# Minibinder substitutions against a Hymenobacter glycosyltransferase domain

The target was the glycosyltransferase subfamily 4-like N-terminal domain-containing protein from Hymenobacter sp.

Target sequence: MHVAVTTRFLLPGGQLEGLGRYTFETLSELVRQQPDWQFHFLFDRPYDERYLLAPNVVPHVLAPPARHPLLMLAWYEGAVAAWLRRHRPAALLSPEGFTVLRTQVPRVLVLHDLAYVHRPQDMGTLMRRYYARYVPRFARAAAQLVAVSEATSCAAARAKRGT

Starting binder: GIMRVLIVAPNKKEAKELLKIVKEMLKGAKGKKIRYYVLMPEDFTEEQLEKLGVALVLAKRLKELDDLPPDEDFDDPNVKVPRPEDIN

The two are predicted to dock like this:
């Protein structure tokens, strides 16, 4: 079984911060528990080899580097959508809160922290507009949705720091 | 088919708040059956959460929870609140 994973949150070179680290550790557990599955990690930039968790993980680098909201849209709806049309995996896992609308591939979407609803002023204007416009559409298009409260996300990020 | 939604929150109060936001997001999905599952991580051991996390992401174990009775605190027959004894 082939599963694609969008992995924009896996930053090159540096260490992962709180929520990104929690998401990575959860993804690591999934890969470990499914050794008979092939996981396709879709990166927007050259990746750190530490993210190739097991022999059943295959990396793919898709341009453009999606570090701005407009480039994120181009990456998901352009590059990732094209990859999905060509490779036709059984599912796309989107663990960082953004996914692809222009696909027939079943999507599993994880929504952490709905800050754009609770504290919209704490994010930049363009990112807030991206969230408000697209996240409801992502949620409605998903085959499965996982929504995690801010309190649970913060507690999980702190708990993973010490061991 | 059925869309399955997992709500993860520390208690029922926060779960209700998150569920309200998610239901608003999903109003445009009219005609879909939607099942909600509320998971409060402090009710489970770390080992149970690891098993649930993978299975729930893949919807494999969520189907097994469809027969649970509705939770009175949510006043919605489509909301399930699994407990550790409901997981095999």

Nothing here was measured experimentally; all structures and binding effects are computational predictions.

## E72D

The predicted affinity flag for E72D was flat against the starting design, which remained the current lead. Binder Glu72 sat in a loop with no stable target contact, and Asp72 had none either. Shortening an acidic side chain away from the interface apparently mattered little.

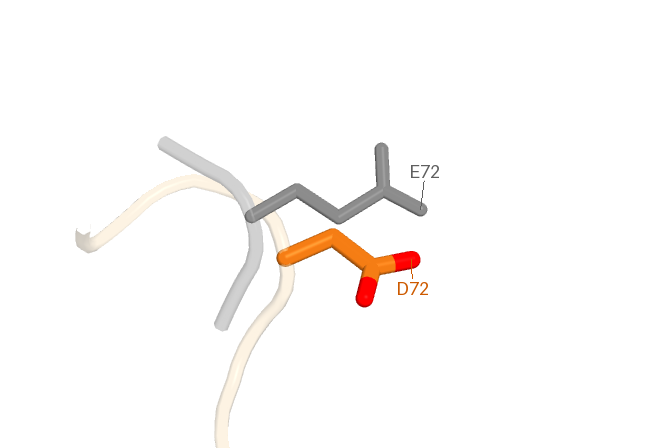
E72D with the old side chain in gray and the new in orange; target residues, blue in these close-ups, are too distant to be drawn here. Each close-up shows one of several predicted models, with close polar atoms joined by dashes; the text follows the consensus of the predictions, so the two can differ.

## K32R

K32R was annotated as affinity-neutral in the prediction. Binder loop residue Lys32 hydrogen-bonded to the backbone of target Arg140. Arg32 kept that bond and also reached the backbone of target Ala142. Both side chains are long, positive donors suited to backbone carbonyls, and the added bond brought no evident benefit.

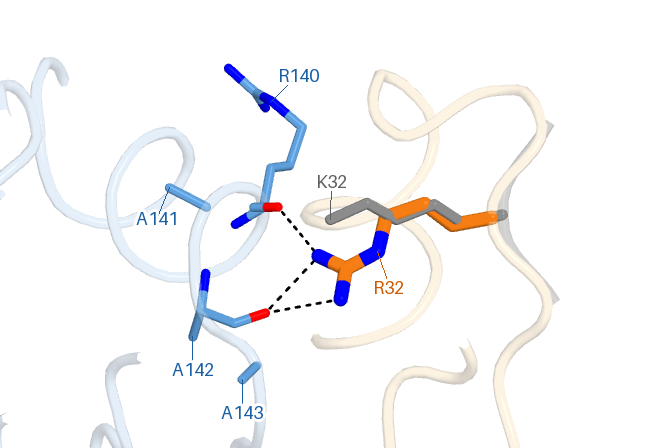
K32R beside target Arg140, Ala141, Ala142 and Ala143.

## V54L

The bottom line on V54L was essentially unchanged predicted binding. From a binder loop, Val54 rested against Glu29, Leu30 and Gln33 on a target helix. Leu54 retained the Leu30 and Gln33 contacts but left Glu29. A larger hydrophobic side chain seemed to offer nothing extra on this partly polar surface.

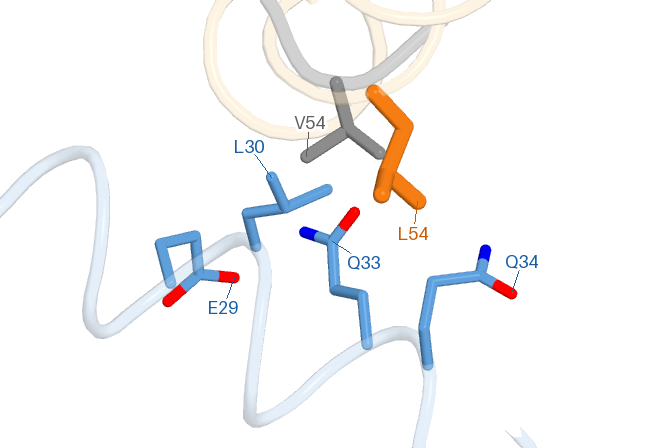
V54L with target Glu29, Leu30, Gln33 and Gln34.

## V8I

After V8I, the modelled affinity was about the same. Val8, in the binder's first strand, formed backbone hydrogen bonds with target Ala147 and Ser149 and packed against target Val148. Ile8 did likewise. Both residues are beta-branched and comfortable in strands, which probably made them interchangeable.

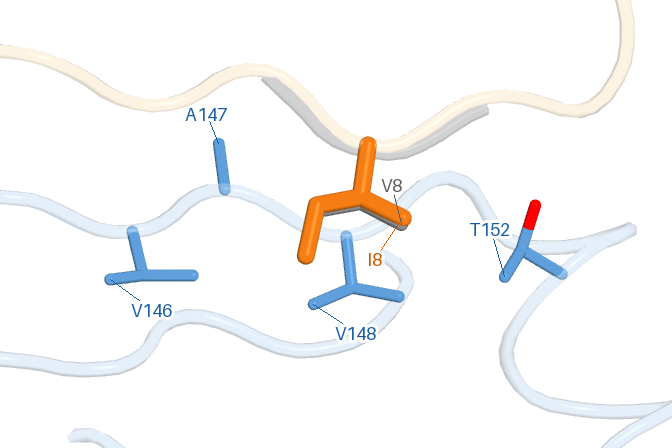
V8I near target Val146, Ala147, Val148 and Thr152.

## V5W

V5W was flagged with a large drop in predicted affinity. Val5, also in the binder's first strand, lay against target Leu145. With Trp5, the complex could not be modelled reliably, leaving no new contacts to interpret. The bulky indole may not have fitted where the binder and target strands met.

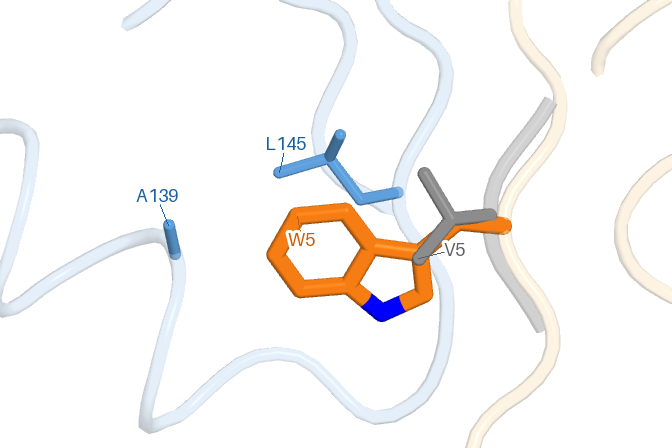
V5W alongside target Ala139 and Leu145.

## V54S

The prediction marked V54S as affinity-enhancing, and this design became the current lead. Where binder Val54 had touched target Glu29, Leu30 and Gln33, Ser54 sat against Thr26 and Glu29. A small hydroxyl-bearing side chain plausibly suited these polar neighbors better than valine or leucine.

The surrounding contacts changed too. Binder Leu56 gained packing with target Thr26 and Leu93, binder Val57 met target Gln33, and binder Glu50 no longer sat near the like charge of target Glu29. Binder Leu56 gave up its backbone hydrogen bond to target Gln144, and binder Leu58 left target Trp37. The benefit may have come from this rearrangement as much as from the serine's own contacts.

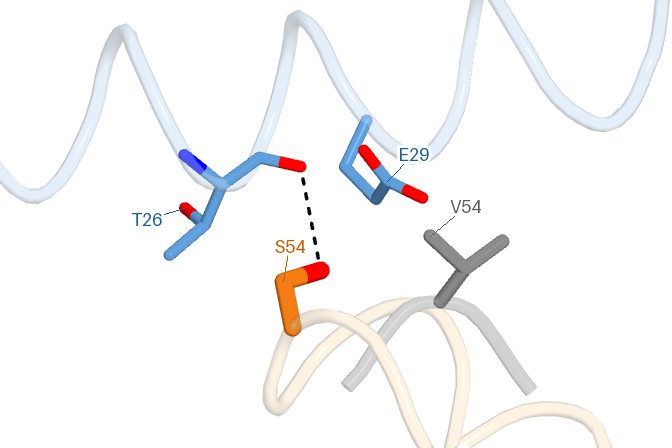
V54S with target Thr26 and Glu29, the old binder overlaid on the new pose.

## M3H

M3H came down to poorer predicted binding than the current lead. Met3, in the binder's first strand, packed against target Ala142. His3 hydrogen-bonded to that residue's backbone instead, while binder Lys32 lost the bond it made to the same backbone in the lead. The polar ring thus seemed to sacrifice nonpolar packing merely to replace an existing bond.

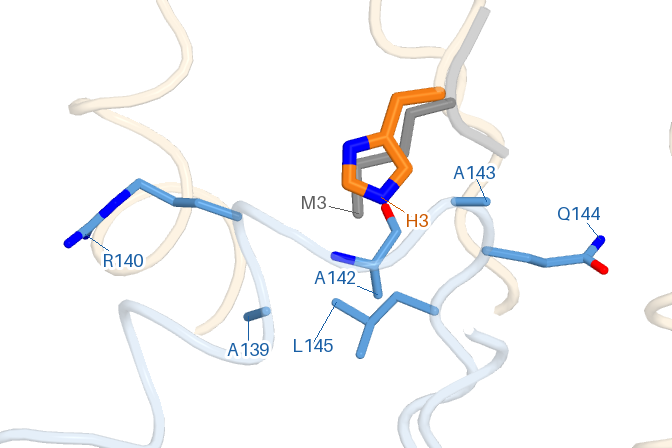
M3H among target Ala139, Arg140 and Ala142 through Leu145.

## L62G

After L62G, the computed affinity was lower. Leu62, in the binder's third helix, only grazed target Gln144, and Gly62 made no lasting contact. Elsewhere, binder Ser54 lost target Thr26 and Glu29, binder Leu56 lost Thr26, and binder Glu50 again approached the negative Glu29. Glycine favors helices poorly and may have loosened the segment supporting these interactions.

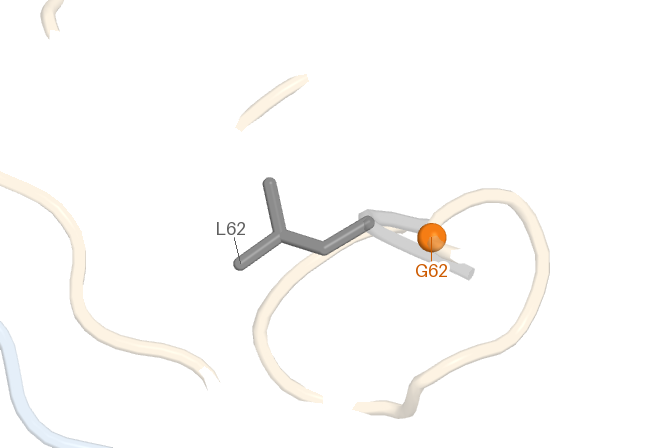
L62G with the old binder overlaid on the new pose and no target residue near enough to draw.

## P10Q

For P10Q, the predicted affinity flag stayed flat. Pro10, in the loop after the binder's first strand, touched target Ala151. Gln10 kept that contact, hydrogen-bonded to the Ala151 backbone, and added packing and a backbone hydrogen bond with target Thr152. Binder Glu14 also bonded to target Ser149. The contacts alone did not explain the lack of gain, though losing proline's rigidity may have offset them.

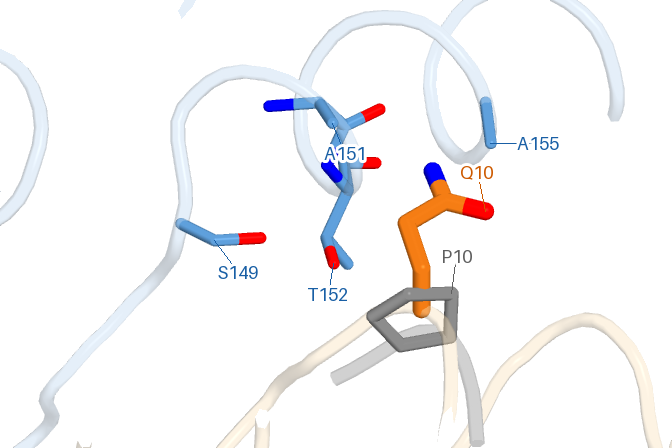
P10Q near target Ser149, Ala151, Thr152 and Ala155.

## R4Y

R4Y was annotated as strongly affinity-reducing in the model. Binder Arg4 paired with target Leu145 through the backbone, and Tyr4 preserved that strand pairing. However, the binder shifted, separating its Met3 from target Ala142, its Met25 from Val135 and its Ser54 from Thr26. The substitution appeared to disturb how the whole binder was seated.

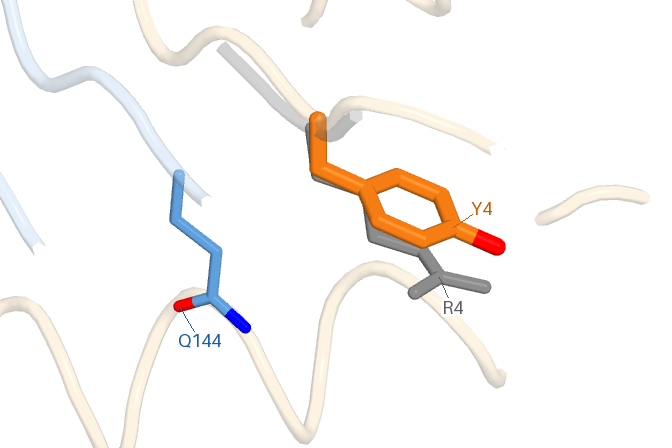
R4Y next to target Gln144.

## R4E

The bottom line on R4E was poorer predicted binding. Like arginine, binder Glu4 kept the backbone bond to target Leu145, but binder Ser54 lost contact with target Glu29. That distant change did not readily explain the result. With tyrosine also disfavored, arginine's charge or reach may have mattered in ways the contacts did not reveal.

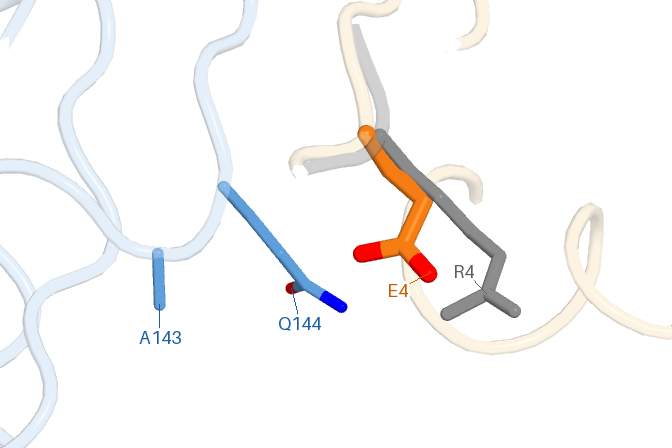
R4E beside target Ala143 and Gln144.

## A9H

After A9H, the expected affinity was lower. Ala9, in the binder's first strand, lightly brushed target Ser149 and Thr152. His9 packed against Ser149, and binder Leu26 gained target Leu145. However, binder Leu18 lost target Val148 and Ser149, and binder Met25 lost Val135. The larger ring probably nudged the binder's first helix, which carried Leu18 and Met25, out of its close fit.

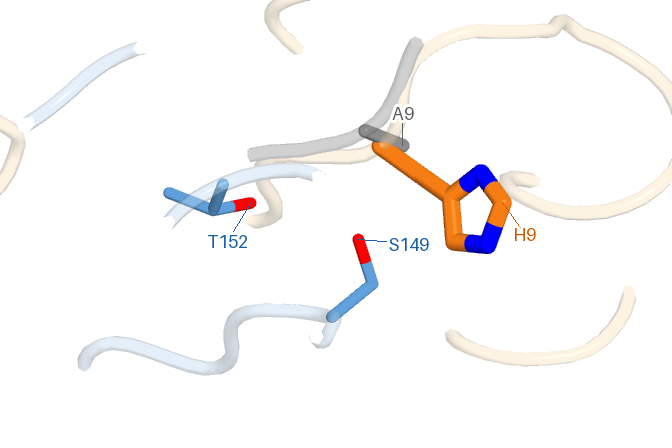
A9H with target Ser149 and Thr152.

## M3L

M3L was flagged as roughly level in predicted affinity. Binder Leu3 exchanged methionine's contact with target Ala142 for packing against Ala143 and Gln144, while binder Met25 lost target Ala139. Together with the histidine result, this suggested that position 3 preferred an aliphatic side chain but allowed some freedom in its placement.

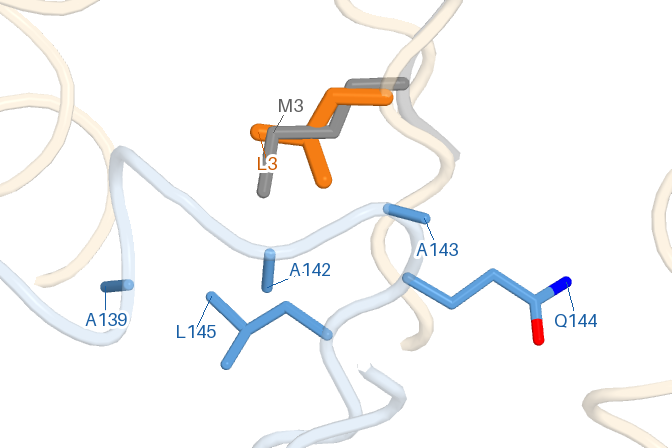
M3L among target Ala139 and Ala142 through Leu145.

## K60A

K60A was annotated as affinity-enhancing by prediction and joined V54S in the current lead. Lys60, in the binder's third helix, had lain against target Trp37, whereas Ala60 only skimmed Trp37 and Leu30. Binder Arg4 gained a backbone hydrogen bond with target Ala143, extending the strand pairing. Replacing a long, charged side chain with small, helix-favoring alanine may have let the binder settle better.

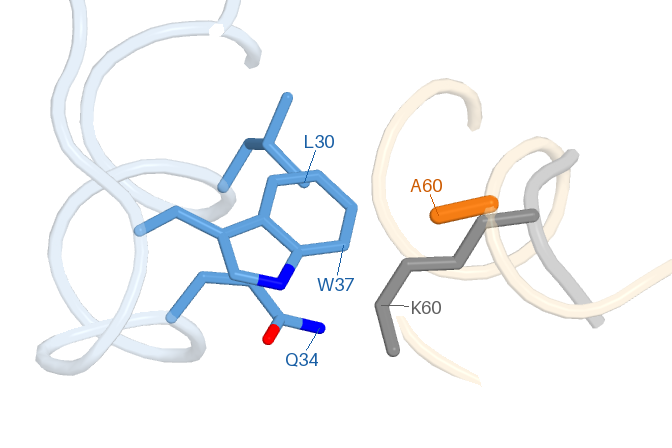
K60A near target Leu30, Gln34 and Trp37.

## M25V

M25V ultimately left predicted binding about unchanged and was not carried forward. Met25, in the binder's first helix, packed against target Leu111, Val135, Pro136 and Ala139. The shorter Val25 retained only Pro136 from this patch, plus the backbone hydrogen bond to target Arg140. The contacts did not explain why losing so much packing cost so little.

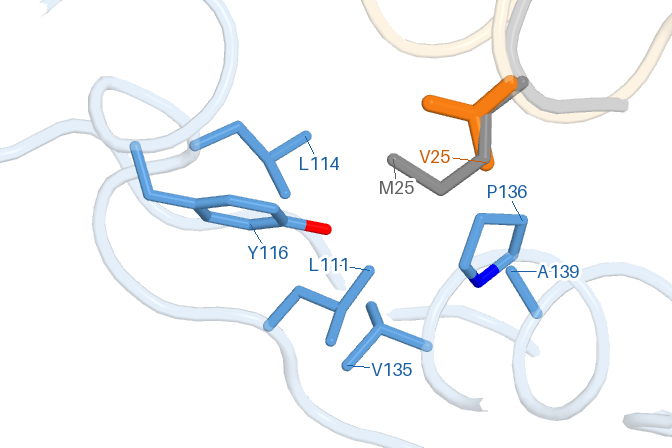
M25V with target Leu111, Leu114, Tyr116, Val135, Pro136 and Ala139.

## Final design

The best design carried V54S and K60A and was predicted to bind far better than the start, with a confidently modelled interface.

Final binder: GIMRVLIVAPNKKEAKELLKIVKEMLKGAKGKKIRYYVLMPEDFTEEQLEKLGSALVLAARLKELDDLPPDEDFDDPNVKVPRPEDIN

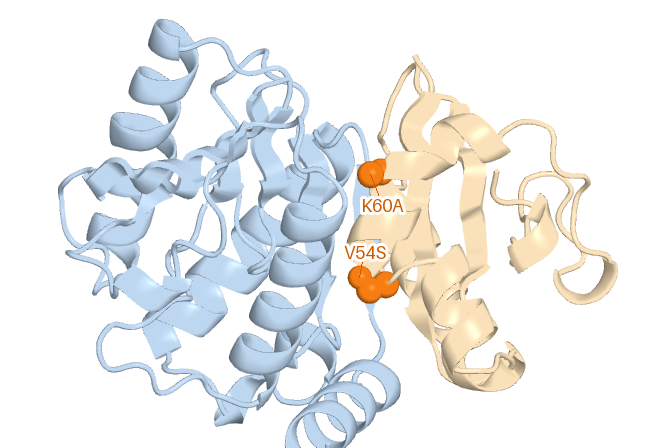
The final complex, with the target in pale blue, the binder in pale orange and the side chains that differ from the start as orange spheres.

## What the predictions favored

The predictions favored a binder strand paired with the target's Ala143 to Ser149 stretch through the backbones of binder Arg4, Leu6 and Val8. Along it, the preferred side chains were methionine or leucine at 3, arginine at 4, compact valine at 5, valine or isoleucine at 8, and small alanine at 9.

Beside that strand, hydrophobic binder residues covered the target: Leu18 and Ile21 at Leu114, Met25 around Pro136, and Leu26 at Ala139 and Arg140. Of these, only position 25 was varied, and it tolerated valine. Lysine or arginine at binder position 32 supplied a donor to the target backbone near Arg140.

At the target helix spanning Thr26 to Gln33, the models favored small, polar Ser54, which hydrogen-bonded to target Glu29 in the final complex. Binder Leu56 and Val57 provided the neighboring hydrophobic packing, with alanine preferred to lysine at 60.

The predictions argued against rings at binder positions 3, 4, 5 and 9, glutamate at 4, and glycine at helical position 62. Keeping binder Glu50 away from target Glu29 also appeared helpful. Extra hydrogen bonds at positions 10 and 32 did not by themselves improve predicted binding.